A tyrosine on a helix of the target, a DRBM domain-containing protein from sordariomyceta, sits among the heavy-chain loops of an antibody Fv. Nearby target arginines face acidic heavy-chain residues, while the light chain covers an adjoining patch.

Target sequence: MGGFYMAYLESLCRRRGWRDPLYETYRSSSGYTCLVLVNGREYQTDLAYESDGLAQENAAMRAFMVCRNFSVNGAKK

Starting antibody: VH: QVQLQHSGGGLEQPGGSLRISCAASGFDIDDDVISWVRQAPGKGLQWVSTIDSLLDKIHYADSVRGRFTVSRDTSKNMVYLQMNSLRVEDTALYYCVKGLHFEGFWGQGTLVTVSS VL: DIQMTQSPATLSVSPGETVTLSCRASQSVSFYLAWYRHKAGQAPMILVSGASTRLSGAPARFSGSGYGTEFTLTITSLQSEDFAVYYCLQYNSYPFTFGQGTKVEVK

Folding the sequences together gives this model.
């Protein structure tokens, strides 16, 4: 159950020697949100989505776009 | 510093072949997603091909599949577009792009002209 | 293939105005939608990806929204460098496809 940003984020983490991303989804009356932990930093969905998979994918996208700019040791490039 | 340096453009006849290339520095092409995008004179942007090293996939637009081949040389950090069976409609400014759908870093482009 | 249709084709406006550009997909592209600004003589510049995520180099006056088949880019307080052609790009599925572009020109 993953989109391509989740796959990109997993690939990034493995190539950098980081632990696999950890996802936690939350349900509310407006839908699903997700928090993903990547190398000690948390990233969260910008909106509620209609499924946990979409929320996970959005959190992964936001993490991937930020984490690509960090070096192996977590310093911003 | 990220750089994408183009080379290899020029003039060809219909049916001919041409290889264009993109030299990357400041990042490893093995660790990224590189696309070719072109713009014909007076026209909009058209996606041509992607070599996705994060997922190990290569994709082509229907209009070039079977005629164009994208490849990479990781020891030189180079991406190539081999263009065979050229047609007049392949005339365009060709860009290589790092992260077309995320950071969107474009090279300067190289002009390919196909005419008889 | 997913067709991306932009409207309007051309927009004539004055500096300082707020404008909204539209992009419609022939089938759902979820949030896999990017916006580019292409000013003559320069490489295209990505403004938004993931429908609404503004990239770090993009000015704050740009905002994207939408999901599925309908997307908008809003530019508040148009600046001189914003008179350019704007493209949407779907990357939900291959082949990736650009819209035909919206030209924003000075009135």
């Amino acid at each position: 159950m993953g989109g391509f940003y989740m796959a990109y984020l997993e690939s990034l983490c493995r190539r950098r020697g980081w632990r696999d991303p950890l996802y936690e989804t939350y349900r509310s009356s407006s839908g699903y949100t997700c928090l993903v932990l990547v190398n000690g930093r948390e990233y969260q969905t910008d909106l509620a989505y209609e499924s946990d998979g979409l929320a996970q994918e959005n959190a992964a996208m936001r993490a991937f776009m930020v984490c690509r700019n960090f070096s192996v040791n977590g310093a911003k490039k | 510093q990220v750089q994408l340096q183009h080379s290899g453009g020029g003039l060809e006849q219909p049916g001919g072949s041409l290889r264009i290339s993109c030299a990357a520095s400041g990042f490893d092409i093995d660790d990224d997603v590189i696309s070719w995008v072109r713009q014909a004179p007076g026209k909009g942007l058209q996606w041509v091909s992607t070599i996705d090293s994060l997922l190990d996939k290569i994709h082509y637009a229907d209009s070039v599949r079977g005629r164009f081949t994208v490849s990479r040389d990781t020891s030189k950090n180079m991406v190539y577009l081999q263009m065979n069976s050229l047609r007049v409609e392949d005339t365009a400014l060709y860009y290589c792009v790092k992260g077309l759908h995320f950071e969107g870093f474009w090279g300067q482009g190289t002009l390919v002209t196909v005419s008889s | 293939d997913i067709q991306m249709t932009q409207s309007p084709a051309t927009l004539s406006v004055s500096p300082g105005e707020t404008v909204t550009l539209s992009c419609r997909a022939s089938q759902s592209v979820s949030f896999y939608l990017a916006w580019y600004r292409h000013k003559a003589g320069q490489a295209p510049m990505i403004l938004v990806s993931g429908a609404s995520t503004r990239l770090s180099g993009a000015p704050a006056r740009f905002s994207g929204s939408g999901y599925g088949t309908e997307f908008t880019l809003t530019i508040t307080s148009l600046q001189s460098e914003d008179f350019a052609v704007y493209y949407c790009l779907q990357y939900n599925s291959y082949p990736f496809t650009f819209g035909q572009g919206t030209k924003v020109e000075v009135k």

All structures and effects described here are a model's predictions, plausible but never measured. Numbering runs sequentially along each chain, not by an antibody scheme. Residues without a heavy-chain or light-chain label, such as that tyrosine, Y8, belong to the target. Each mutant is made from and compared with the current lead, initially the starting antibody.

Heavy-chain E103W replaces a CDR-H3 glutamate that forms a salt bridge with R68. Probably, it leaves the binder holding the target less tightly. The tryptophan lies against R68, but apparently cannot make up for the lost charge pair.

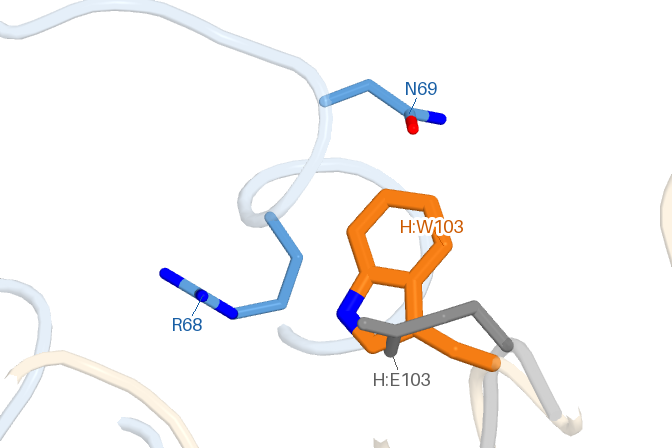
Heavy-chain E103W beside R68 and N69, with the old side chain gray, the new one orange and target residues blue. In every panel, a dashed line is a polar contact in that particular model; the discussion ignores those that don't recur across predictions.

Light-chain Y32A removes a CDR-L1 ring that rests against F4, Y5 and E57 and hydrogen-bonds to E57. With this mutation, affinity will probably decrease. Alanine makes no lasting contact, and light-chain F31 leaves Y5, suggesting that the tyrosine also supports its neighbor.

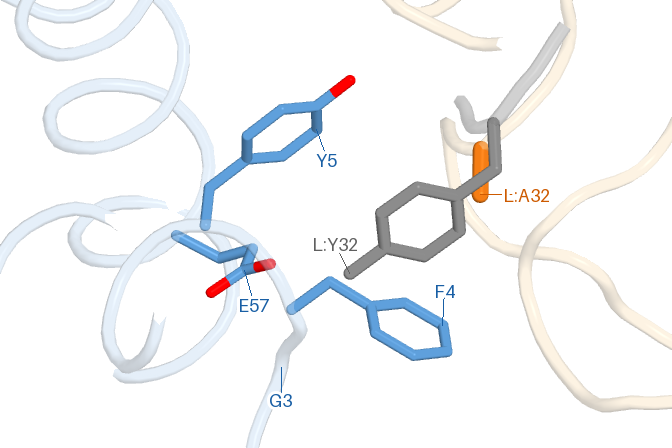
Light-chain Y32A with target G3, F4, Y5 and E57.

Heavy-chain V33A+E103K shortens a CDR-H1 valine touching Y8 and reverses the charge paired with R68. One would expect this mutant to bind far more weakly than the current lead. Both new side chains only graze the target, and heavy-chain F102 loses F64 and M65. Repulsion between lysine and R68 is plausible, though either mutation may contribute.

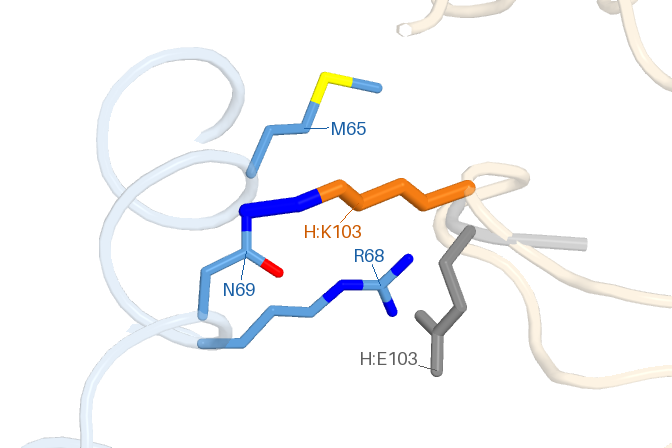
Heavy-chain E103K with target M65, R68 and N69.

Light-chain S30M lengthens a CDR-L1 serine that just brushes L54. Its predicted effect is to weaken binding. Methionine engages L54 no better, while heavy-chain F102 gains Y5 and heavy-chain H101 loses its hydrogen bond to Y8. The cost may therefore be indirect.

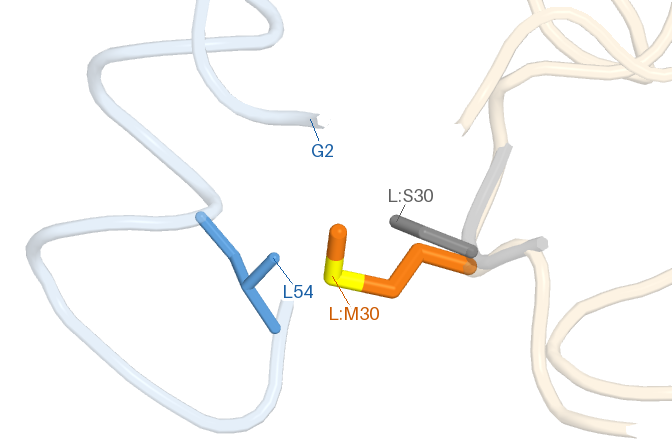
Light-chain S30M with target G2 and L54.

Heavy-chain L54I alters a CDR-H2 leucine that contacts Y8, R15 and F64 and makes a backbone hydrogen bond to S11. If it is introduced, the computed verdict is improved binding, and this mutant becomes the current lead. Isoleucine keeps only Y8, but heavy-chain D31 now leans on R15 and gains a backbone hydrogen bond to R68, and light-chain F31 reaches Y49. Branching closer to the backbone may help the surrounding loops settle.

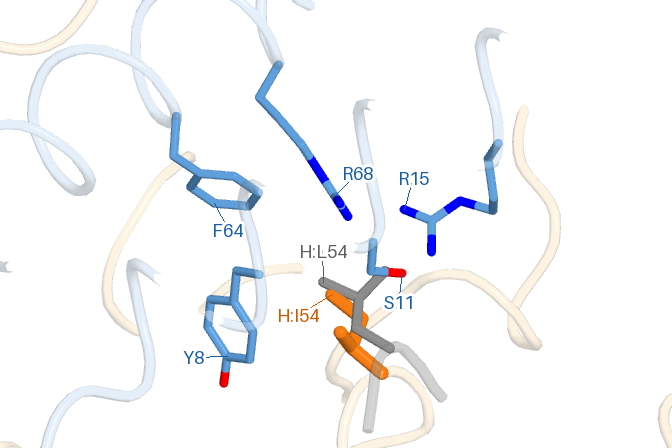
Heavy-chain L54I with target Y8, S11, R15, F64 and R68.

Heavy-chain D52M+F102V changes a CDR-H2 aspartate hydrogen-bonded to Y8 and a CDR-H3 ring lodged among Y8, F64, M65 and R68. Carrying both, the binder is predicted to bind far worse than the current lead. Methionine trades Y8 for F4, while valine retains the ring's partners with less bulk. The missing hydrogen bond, a looser fit or both could be responsible.

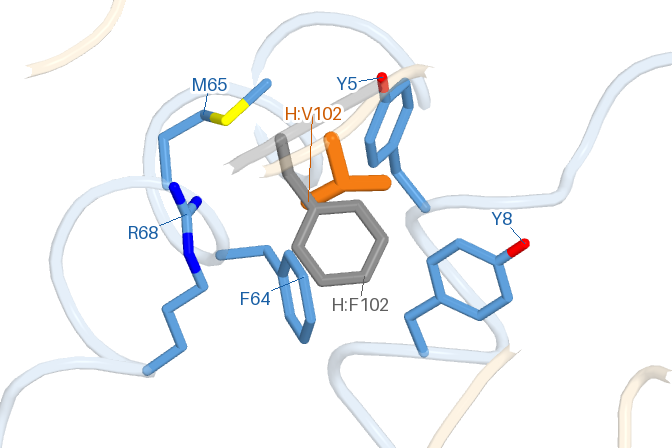
Heavy-chain F102V with target Y5, Y8, F64, M65 and R68.

Light-chain S49N enlarges a framework serine that sits against M65. Probably, it loosens the binder's hold. Asparagine merely skims Y5, M61 and M65, and heavy-chain D32 loses its salt bridge to R68. The larger amide may fit poorly here and unsettle the adjacent heavy chain.

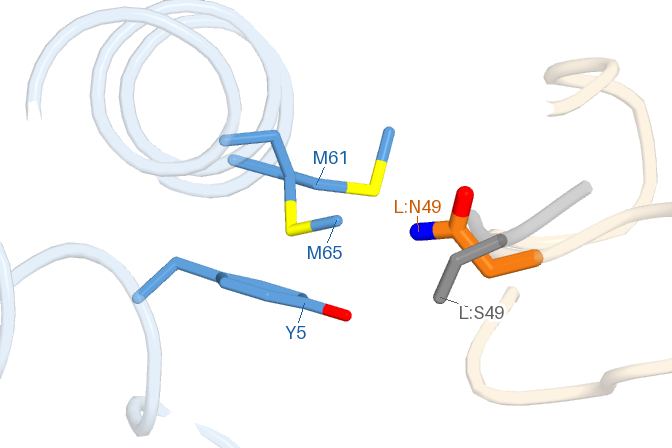
Light-chain S49N with target Y5, M61 and M65.

Heavy-chain K98Q neutralizes a CDR-H3 lysine lying close to the like charge of R68. In that event, affinity will probably fall sharply. Glutamine contacts R68 and hydrogen-bonds to N69, but the antibody shifts, and heavy-chain H101 leaves F4. Despite the apparent repulsion, lysine may organize the acidic loops around it.

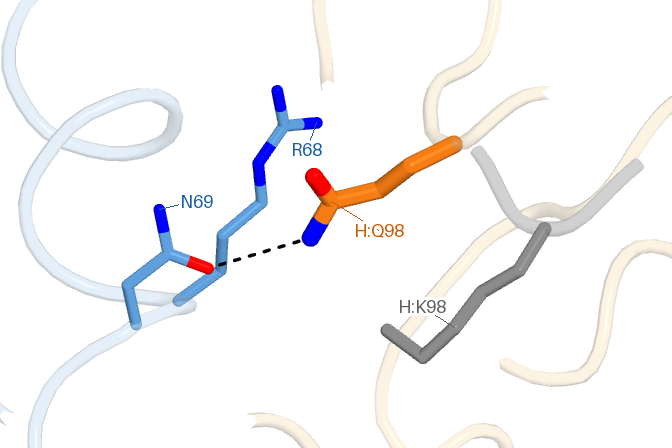
Heavy-chain K98Q with target R68 and N69.

Heavy-chain L55K + light-chain F31G replaces a CDR-H2 leucine on Y8 and a CDR-L1 ring spanning Y5, Y49, E57, N58 and M61. One would expect much weaker binding than the current lead's. Lysine still reaches Y8, but glycine has no stable contact and the pose changes. Losing the ring is a likely cause, though its effect is not isolated.

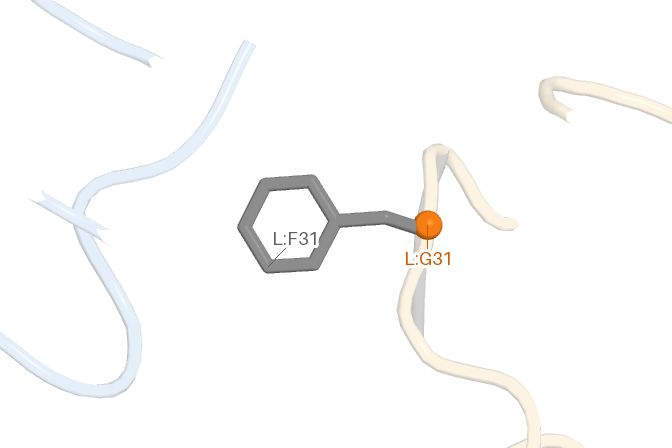
Light-chain F31G, with the old binder overlaid on the new pose and no target residue near enough to draw.

Heavy-chain E103D shortens the acid paired with R68. Its modelled effect is to leave binding about as it is, and the current lead stays. The salt bridge survives, although heavy-chain D31 loses its backbone hydrogen bond to R68. Taken with the tryptophan and lysine mutants, this suggests that charge matters more here than length.

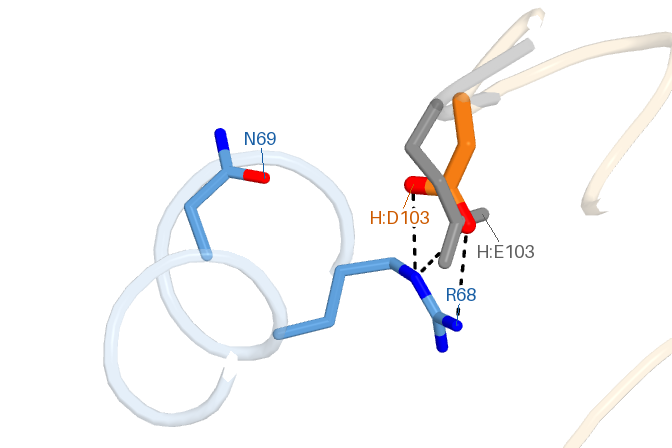
Heavy-chain E103D with target R68 and N69.

Heavy-chain D52L substitutes a similarly shaped, nonpolar residue for the aspartate that touches and hydrogen-bonds to Y8. If it is introduced, the predicted verdict is severely impaired binding. Leucine still meets Y8 but cannot accept a hydrogen bond. Methionine also lost that bond, so the tyrosine hydroxyl seems to need a polar partner here.

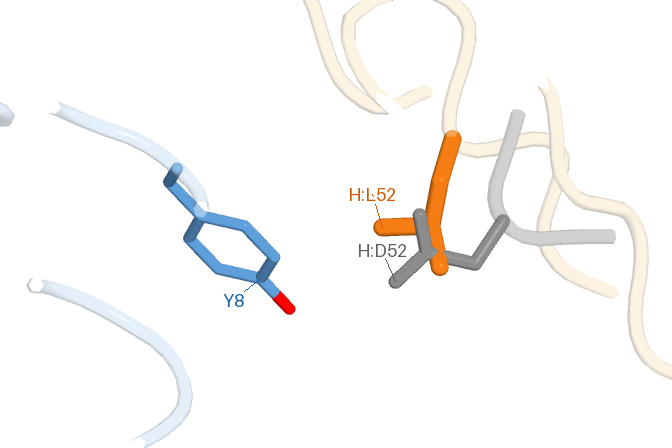
Heavy-chain D52L with target Y8.

Light-chain S52R+S56F changes two CDR-L2 serines, the first hydrogen-bonded to D46 and the second scarcely reaching N69. Carrying both, the binder is expected to bind better than the current lead, which it replaces. Arginine forms a salt bridge with D46, lies along L47 and hydrogen-bonds to Y49, while phenylalanine rests on N69. Light-chain Y67 also gains a hydrogen bond to E50. The larger side chains probably extend the interface, but neither can be credited alone.

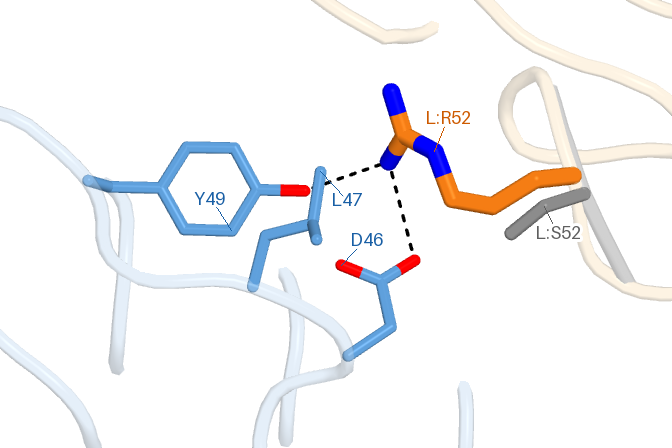
Light-chain S52R with target D46, L47 and Y49.

Light-chain T53G removes a CDR-L2 side chain in faint contact with D46, M61, R62 and M65. Probably, it leaves the binder gripping the target far less tightly. Glycine only brushes D46, the pose moves, and heavy-chain H101 loses F4. So small a loss of direct contact explains little, but glycine may make the loop too flexible.

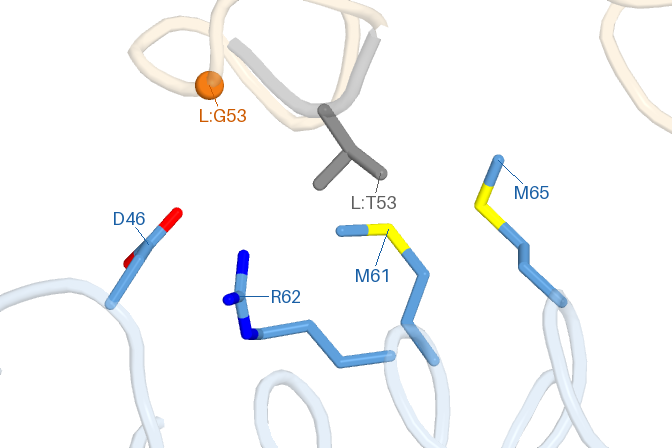
Light-chain T53G with target D46, M61, R62 and M65.

Heavy-chain L55S puts a small polar residue in place of the leucine on Y8. With this mutation, affinity will probably drop steeply. Serine finds no steady partner, which suggests that Y8 needs cover from a longer side chain at this position.

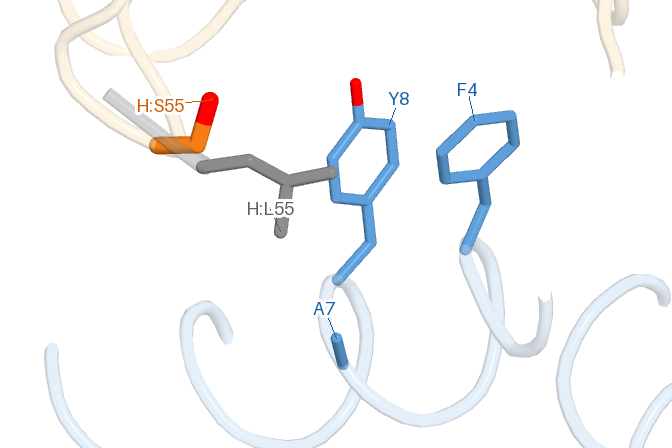
Heavy-chain L55S with target F4, A7 and Y8.

Light-chain Y32H+F56H replaces the tyrosine that now contacts G2, F4 and Y5 and hydrogen-bonds to E57 and the G3 backbone, along with the phenylalanine on N69. One would expect this mutant to bind more weakly than the current lead. The first histidine retains only F4, and the second hardly meets N69. As with light-chain Y32A, losing the tyrosine's reach and hydroxyl may matter, though both mutations could contribute.

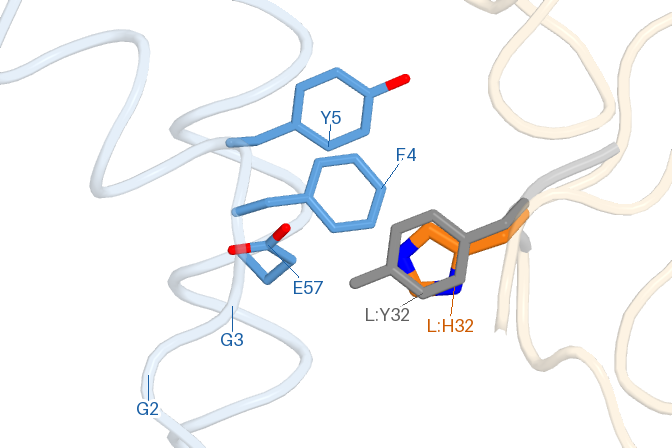
Light-chain Y32H with target G2, G3, F4, Y5 and E57.

Light-chain F31M+R52K exchanges the ring among Y5, Y49, E57, N58 and M61 and the arginine engaging D46, L47 and Y49. Carrying both, the binder is predicted to bind far worse than the current lead. The antibody shifts, leaving methionine with only E57 and lysine glancing off E50. Hydrophobicity and charge are conserved, so the flat ring, the branched guanidinium group or both may be what counts.

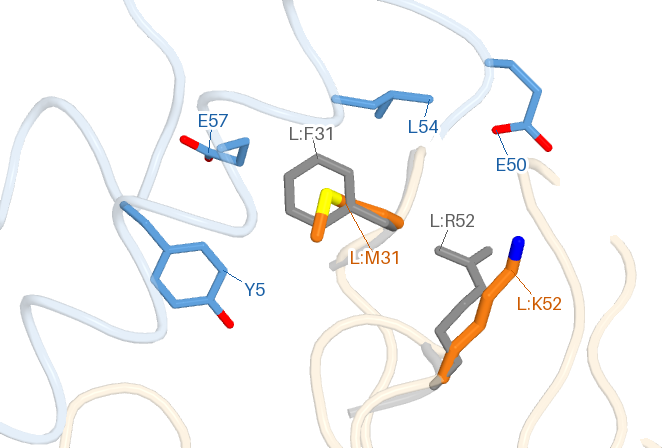
Light-chain F31M+R52K with target Y5, E50, L54 and E57, the old binder overlaid on the new pose.

The best design overall carries heavy-chain L54I and light-chain S52R+S56F. It is predicted to bind far better than the starting antibody, and its interface is modelled with confidence.

Final antibody: VH: QVQLQHSGGGLEQPGGSLRISCAASGFDIDDDVISWVRQAPGKGLQWVSTIDSILDKIHYADSVRGRFTVSRDTSKNMVYLQMNSLRVEDTALYYCVKGLHFEGFWGQGTLVTVSS VL: DIQMTQSPATLSVSPGETVTLSCRASQSVSFYLAWYRHKAGQAPMILVSGARTRLFGAPARFSGSGYGTEFTLTITSLQSEDFAVYYCLQYNSYPFTFGQGTKVEVK

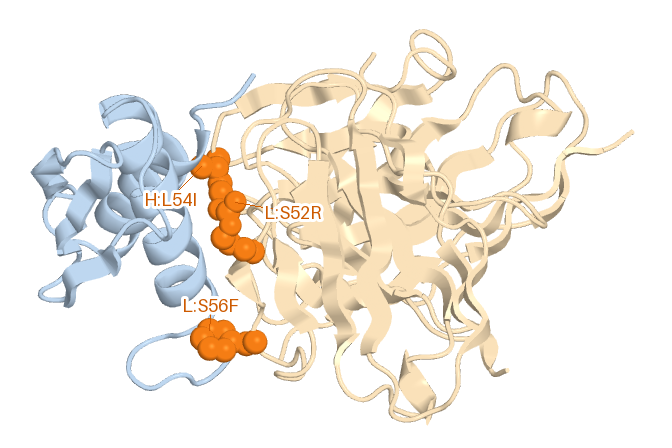
The final complex, with the target pale blue, the binder pale orange and side chains that differ from the start as orange spheres.

The predictions favor a binder that surrounds Y8 with nonpolar heavy-chain residues, V33, I54, L55 and F102, while heavy-chain D52 and H101 supply hydrogen bonds. Target R15 and R68 call for acids at heavy-chain positions 31, 32 and 103, the last accepting aspartate or glutamate. The surface around F4, Y5 and E57 suits the aromatic rings of light-chain F31, Y32 and Y91. Light-chain R52 and F56, favored as a pair, extend the interface along the D46 loop and to N69.

The same predictions argue against stripping Y8 of its cover or polar partner, removing the acid at heavy-chain 103, or shrinking light-chain Y32. They also disfavor changes that look harmless from contacts alone: neutralizing heavy-chain K98, enlarging light-chain S30 or S49, and reducing light-chain T53 to glycine.